User: The target is an HMA domain-containing protein from Liquorilactobacillus.

Target sequence: MEQEKVVISGMKCSGCVDKVQNSFQKLAGVSDVKVSLADKQAVFNGHASLAELNTALAGTHYHAEKIID

Starting antibody Fv, with heavy (HC) and light (LC) chains each numbered sequentially: VH: QVQLQQSGAELMKPGASVKISCKATGYTFTKYDIEWVKQRPGHGLEWIGEITPRYDVTHYNEKFKGKATFTADKSSNTAYMQLSSLTSEDSAVYYCARFGYDEDDLKNYWGQGTSVTVSS VL: DIKMTQSPSSMYASLGERVTITCKASQDVSSYVNWFQQKPGKSPKTLIYRTSNLQDGVPSRFSGSGSGQDYSLTISSLEYEDMGIYYCLQQYDLPVTFGSGTKLEIK

In silico complex, binder last:
């Protein structure tokens, strides 16, 4: 299972983490989403483009900024 | 102890650009965001945006997109904000700050402020 | 944007008096409210973070409370050095937003 790491801007609180996690867990082909406030990133199994990730975050102030290794 | 040291006051002409620095000491620079805040006399405070030095990622308040540009130099632990196309509306005191977040240091720290005056 | 409605906008109080300043958020901000003081010509000084936690070096006469949309800052016994302008801010959601301030003057 491939794992992707994505930098997320706009997260300052644990409630923010929950919102991002819930949004990404609804994406098809994405599983086991873990969001780290300290690392300012989300990690998940599967694949999603930045466009798909930001569509999942639509209507929030959170942004998927870049995929990192 | 955490300190944010800003560059000195600037007297500018309309249409010019200015770059304000914010040197961070007393903590690991890449661990926290640097926030930028505008304060005009009689107009309160406005959050301009933030930079995440670890990833060189920026987030701007929509009101300031196109006006402000953030950068950070990790080798000197210094964040920068550039304000472009200055008008009298840009005359203000600008602060950098480090706001806390959950699961780490929640404390907040402010720079001493940088006054920018745009003359006619 | 989350609006922070701060009241009163100004007040007069006597030395030793108990002072309370309030902020109401336009939505639940889950206790991510900070309070700071600003004296004329000086930079902000944080007093309280995350609703009720005292910043280092801040006298214990300052306290904060609240939840949901409603937050307050209390000075248990006003001292002369407490004169200044007090602000709340929320950092639950971006953009970070600030109350309009409360100017505290001593009779």
């Amino acid at each position: 299972m491939e794992q992707e790491k994505v930098v997320i801007s706009g997260m300052k609180c644990s409630g923010c983490v929950d919102k991002v996690q819930n949004s990404f867990q609804k994406l098809a082909g994405v599983s086991d989403v873990k969001v780290s406030l300290a690392d300012k990133q989300a990690v998940f199994n599967g694949h999603a483009s930045l466009a798909e990730l930001n569509t999942a975050l639509a209507g929030t102030h959170y942004h998927a900024e870049k995929i990192i290794d | 102890q955490v300190q944010l040291q800003q560059s000195g006051a600037e007297l500018m002409k309309p249409g010019a650009s200015v770059k304000i620095s914010c040197k961070a000491t007393g903590y690991t620079f890449t661990k926290y965001d640097i926030e930028w805040v505008k304060q005009r006399p009689g107009h309160g405070l406005e959050w301009i945006g933030e930079i995440t030095p670890r990833y060189d990622v920026t987030h701007y308040n929509e009101k300031f997109k196109g006006k402000a540009t953030f950068t950070a130099d990790k080798s000197s632990n210094t964040a920068y904000m550039q304000l472009s196309s200055l008008t009298s509306e840009d005359s203000a005191v600008y602060y950098c700050a480090r706001f806390g977040y959950d699961e780490d240091d929640l404390k907040n720290y402010w720079g001493q402020g940088t006054s920018v005056t745009v003359s006619s | 944007d989350i609006k922070m409605t701060q009241s009163p906008s100004s007040m007069y109080a006597s030395l030793g008096e108990r002072v309370t300043i309030t902020c109401k958020a336009s939505q639940d901000v889950s206790s991510y409210v900070n309070w700071f003081q600003q004296k004329p010509g000086k930079s902000p000084k944080t007093l309280i973070y995350r609703t009720s936690n005292l910043q280092d070096g801040v006298p214990s006469r300052f306290s904060g409370s609240g939840s949901g949309q409603d937050y307050s800052l209390t000075i248990s016994s006003l001292e002369y050095e407490d004169m200044g302008i007090y602000y709340c801010l929320q950092q639950y959601d971006l953009p970070v937003t600030f109350g309009s301030g409360t100017k505290l003057e001593i009779k």

Reply: All structures and binding effects here are computed rather than measured.

User: What do HC T58S, HC Y101D and LC Y92H do in the first round?

Reply: Predicted affinity is essentially unchanged, so the starting design remains the running best. HC Tyr101 lies against target Lys12, Leu37 and Ala38; aspartate keeps Lys12 and trades the nonpolar contacts for a salt bridge to target Lys40. LC His92 loses tyrosine's hydrogen bond to target Lys19, while HC 58 stays peripheral. Gains and losses may cancel.

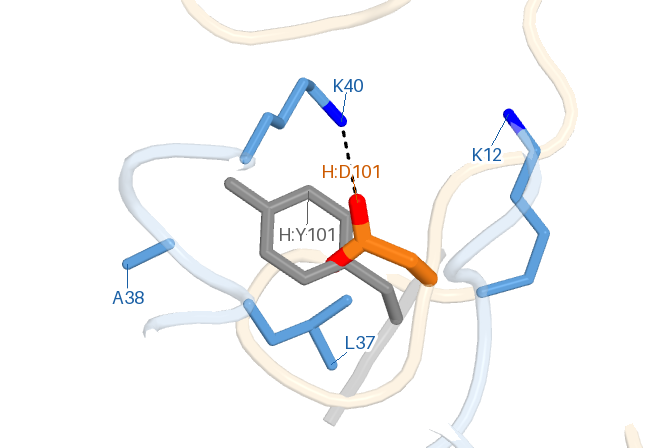
HC Y101D, old side chain gray and new orange, with target Lys12, Leu37, Ala38 and Lys40 in blue. Here and below, any dashes link polar atoms that lie close in one sampled model; the description keeps to bonds found in a majority of the models.

User: What about HC H59R with LC L94A and P95Y?

Reply: Predicted affinity increases, making this the running best. HC Arg59 reaches target Ser9 and Gly10, where histidine made little contact. LC Ala94 stays against target Gly10 and His61, though a backbone hydrogen bond goes, and LC Tyr95 adds contact with His61. Broader coverage of this patch may explain the gain.

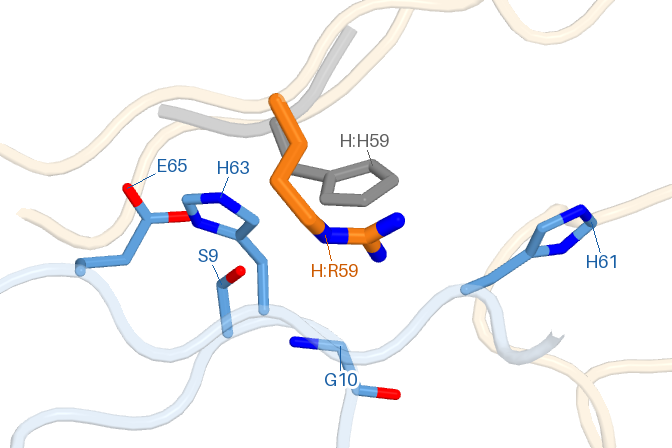
HC H59R near target Ser9, Gly10 and His61.

User: And HC R54H, V57I and Y101K?

Reply: These are predicted to weaken binding and are dropped. HC His54 loses arginine's salt bridge to target Asp39. HC Lys101 hydrogen-bonds to the backbone of target Ala38 but brings positive charge near the target's lysines. Both effects plausibly outweigh HC Ile57's added contact with target Val7.

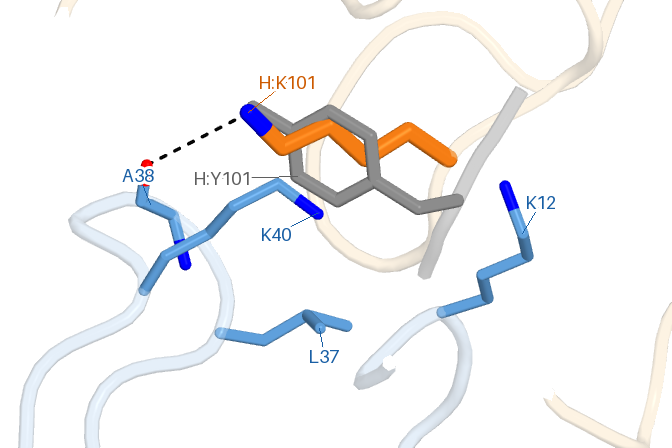
HC Y101K with target Lys12, Leu37, Ala38 and Lys40.

User: How do HC Y55M, LC A94I and LC Y95W fare?

Reply: They are computed to be strongly unfavorable, so the running best stands. No reliable complex emerges, leaving the new contacts unknown. HC Tyr55 rests against target Val7 and hydrogen-bonds to Gln41 and the Asp39 backbone, a combination methionine cannot reproduce. Enlarging LC 94 and 95 might also cause crowding.

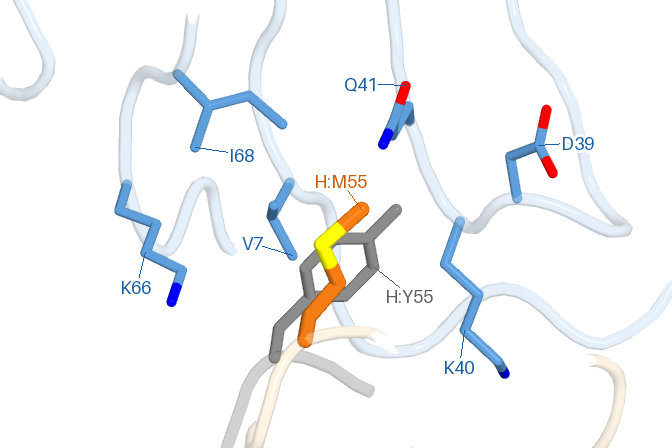
HC Y55M near target Val7, Asp39 and Gln41.

User: What happens with HC Y55V, Y101I and D102W?

Reply: Predicted affinity decreases sharply, again without a trustworthy structure, and none is kept. Valine lacks HC Tyr55's ring and hydroxyl, while tryptophan replaces HC Asp102, which hydrogen-bonds to target Ser14. Losing Tyr55 is a shared suspect with the previous round, though never tested alone.

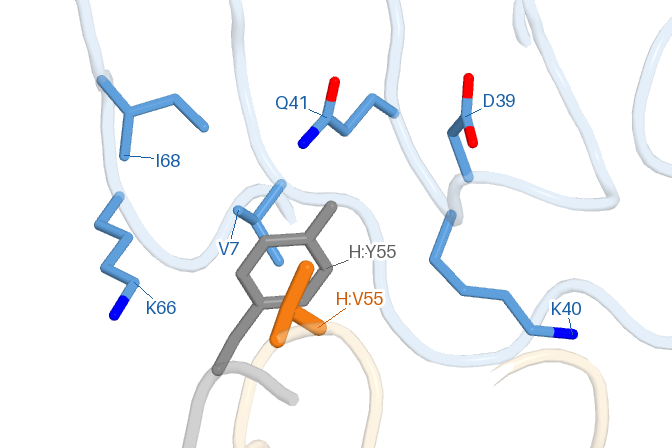
HC Y55V near target Val7, Asp39 and Gln41.

User: And HC Y101E, HC D102G and LC Y92M?

Reply: This set is predicted to strengthen binding and becomes the running best. HC Glu101 forms salt bridges with target Lys12 and Lys40, whereas the shorter aspartate bridged only to Lys40. That may compensate for HC Gly102 losing the hydrogen bonds to target Ser14, and LC Met92 losing contact with target Cys13 and Lys19.

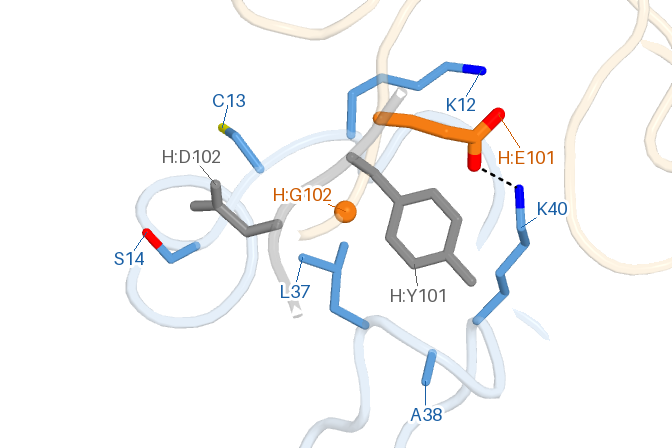
HC Y101E and D102G with target Lys12, Ser14 and Lys40.

User: What comes of HC D33S, HC R59K and LC Y95L?

Reply: Predicted affinity decreases, and the running best holds. HC Asp33 pairs with target Lys12 and Lys40, which neutral serine cannot do, and HC Lys59 only grazes target Ser9, where arginine makes firmer contact. Neither residue at LC 95 touches the target consistently here.

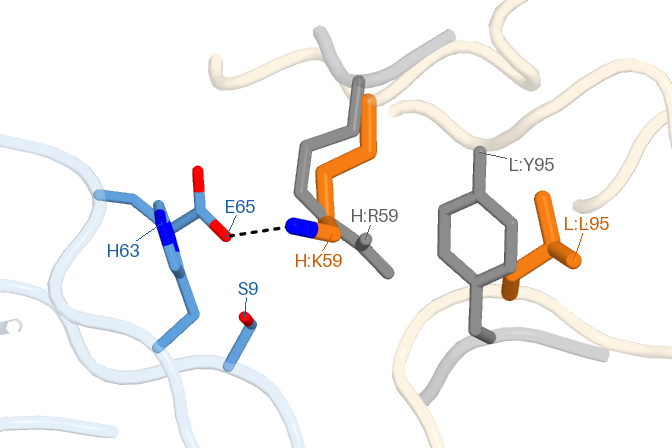
HC R59K and LC Y95L near target Ser9, His63 and Glu65, with the old binder overlaid on the new pose.

User: Suppose HC D33S comes with HC T52A and R54K?

Reply: That is computed to be highly unfavorable and is discarded. HC Ser33 manages a hydrogen bond to target Lys12 but no salt bridge, and HC Ala52 loses threonine's contact with target Lys40. HC Lys54 still pairs with target Asp39, yet both it and HC Tyr55 lose close packing there, suggesting that this edge loosens.

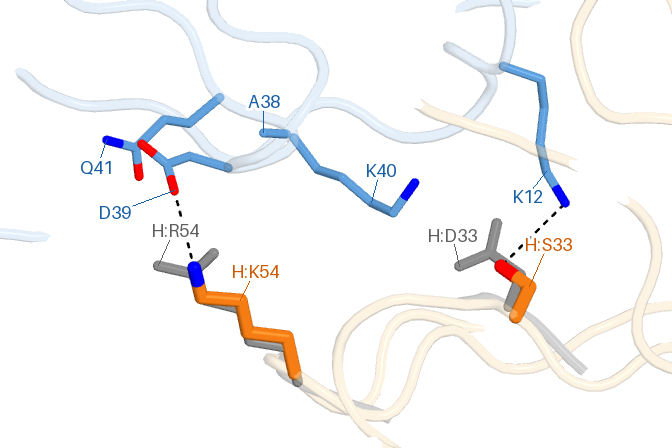
HC R54K and D33S with target Lys12, Asp39 and Lys40.

User: What about HC E35D, HC V57R and LC A94H?

Reply: They are predicted to weaken binding greatly and are not retained. HC Asp35 still pairs with target Lys12, HC Arg57 gains a salt bridge to target Glu65, and LC His94 hydrogen-bonds to target His61. However, the pose shifts, and HC Asp33 and Thr52 lose target Lys40. The larger side chains may gain their bonds by displacing the binder.

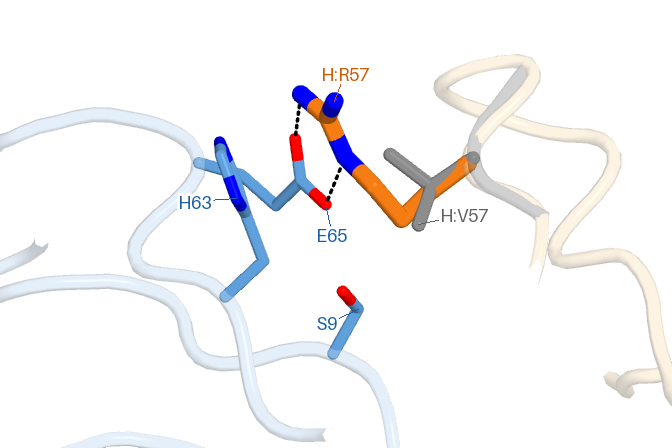
HC V57R near target Ser9, His63 and Glu65, with the old binder overlaid on the new pose.

User: And HC R54L, HC R59L and LC Y95W?

Reply: Predicted affinity decreases steeply, so the running best is unchanged. HC Leu54 cannot form a salt bridge with target Asp39, and HC Leu59 loses target Ser9. LC Trp95 reaches target His61, apparently too little to replace the long, charged arginines.

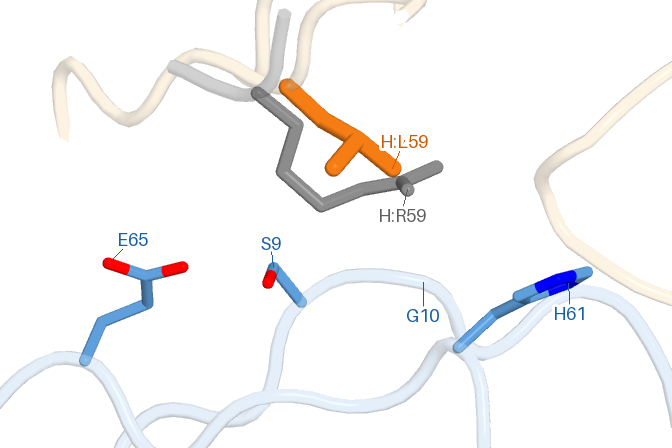
HC R59L near target Ser9, Gly10 and His61.

User: How about HC R59K with LC D93F and A94Q?

Reply: The combination is computed to be unfavorable and is set aside. LC Phe93 loses aspartate's salt bridge to target Lys19 and hydrogen bond to target Tyr62. LC Gln94 hydrogen-bonds to target Ser9, which HC Lys59 hardly reaches. Perhaps more importantly, HC Asp33, Glu35 and Glu50 all lose target Lys12.

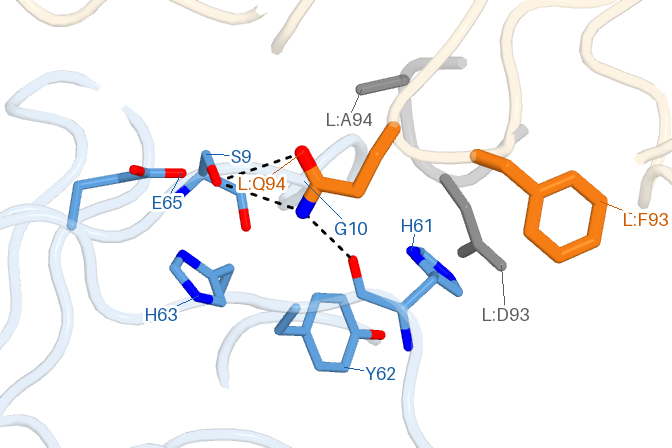
LC A94Q and D93F near target Ser9, His61 and Tyr62, with the old binder overlaid on the new pose.

User: What do HC G100M, LC Q91Y and LC D93H do?

Reply: Predicted affinity increases, and this becomes the running best. HC Met100 reaches target Lys12, Leu37 and Lys40, where glycine offered nothing. LC Tyr91 settles against target Lys12 and Cys13, improving on glutamine's glancing contact, while LC His93 touches target Lys19 without a salt bridge. The pose shifts and HC Asp33 and Glu35 release Lys12, but packing along the lysines' nonpolar stems may compensate.

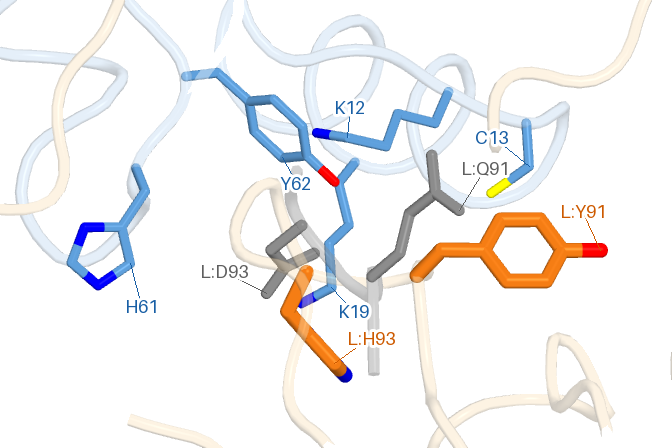
LC D93H and Q91Y with target Lys12, Cys13 and Lys19.

User: And HC F99L with LC S30Y and Y32W?

Reply: These are predicted to weaken binding and are not carried forward. LC Tyr30 gains contact with target Lys19, but LC Trp32 loses tyrosine's hydrogen bonds to target Ser14 and the Gly15 backbone, suggesting that the hydroxyl matters. HC 99 has no consistent target contact either way.

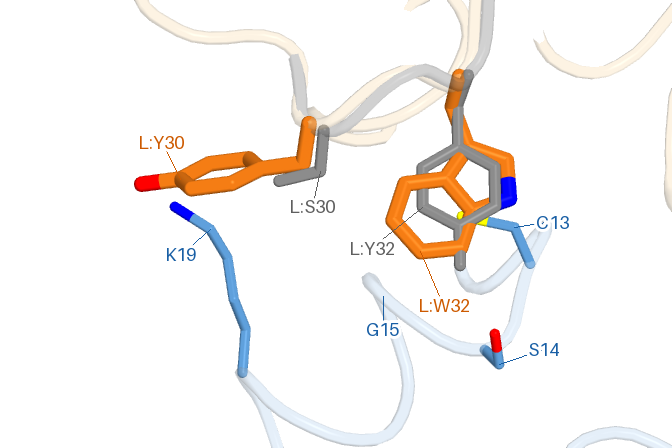
LC Y32W and S30Y with target Cys13, Ser14, Gly15 and Lys19.

User: What if LC S30Y and Y32W accompany LC T51A instead?

Reply: Predicted affinity decreases markedly, leaving the running best in place. LC Trp32 again lacks those hydrogen bonds, LC Tyr30 only brushes target Lys19, and HC Met100 loses target Lys12. LC 51 makes no stable target contact, so the contacts do not fully explain the larger drop.

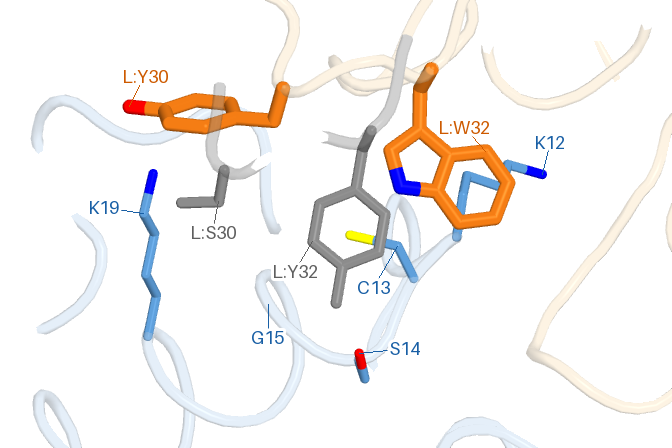
LC Y32W and S30Y near target Lys12, Cys13, Ser14 and Lys19.

User: What about HC E35Y, HC E101Y and LC V96A?

Reply: They are computed to be strongly unfavorable and are dropped. HC Tyr101 touches target Lys12 and Lys40 but loses Glu101's backbone hydrogen bond to Lys12, and HC Met100's contacts disappear. LC Ala96 largely gives up valine's contact with Lys12, while HC 35 remains marginal. The packing around this lysine seems to unravel.

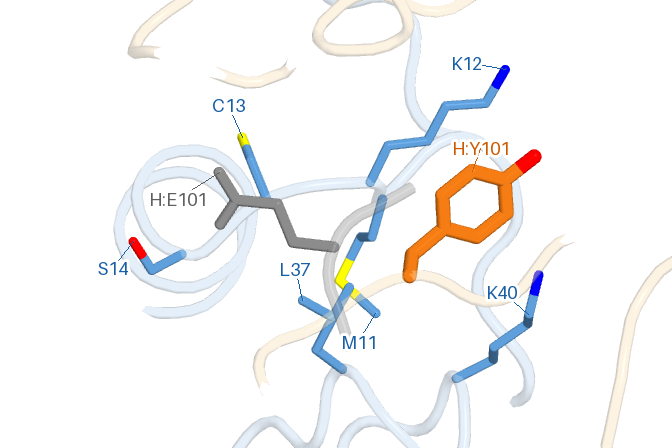
HC E101Y with target Lys12, Cys13, Leu37 and Lys40.

User: Which design is best overall?

Reply: The round twelve design, carrying HC H59R, G100M, Y101E and D102G with LC Q91Y, Y92M, D93H, L94A and P95Y. Its predicted affinity is far above the starting design's, with moderate confidence in the interface.

Its sequence: VH: QVQLQQSGAELMKPGASVKISCKATGYTFTKYDIEWVKQRPGHGLEWIGEITPRYDVTRYNEKFKGKATFTADKSSNTAYMQLSSLTSEDSAVYYCARFMEGEDDLKNYWGQGTSVTVSS VL: DIKMTQSPSSMYASLGERVTITCKASQDVSSYVNWFQQKPGKSPKTLIYRTSNLQDGVPSRFSGSGSGQDYSLTISSLEYEDMGIYYCLQYMHAYVTFGSGTKLEIK

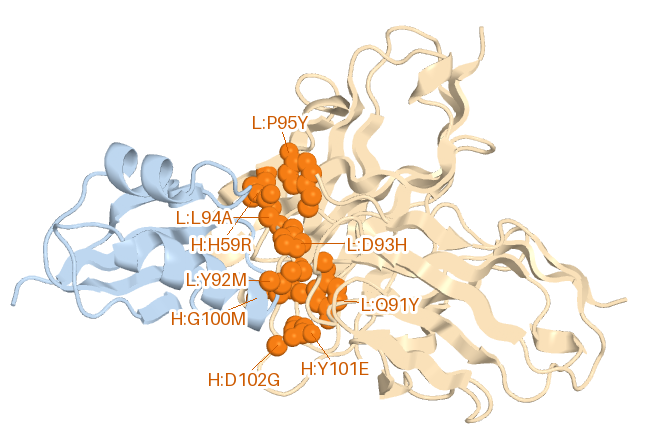
The final complex, with the target pale blue, the binder pale orange and substituted side chains as orange spheres.

User: What does this target want from a binder?

Reply: The predictions favor surrounding target Lys12 and Lys40 with acids, at HC 33 and 50, and with packing from HC Met100, LC Tyr91 and LC Val96. Glutamate is favored at HC 101, although its final contacts are a backbone hydrogen bond and packing.

Around that center, they favor arginine at HC 54 for target Asp39 and at HC 59 for target Ser9 and Gly10, plus a small residue at LC 94. Tyrosines at HC 55 and LC 32 combine packing with hydrogen bonds, to target Gln41 and Ser14 respectively.

Avoid replacing those tyrosines or arginines, neutralizing HC Asp33, putting positive charge at HC 101 or enlarging LC 94. Since every round combines substitutions, each of these preferences is an inference.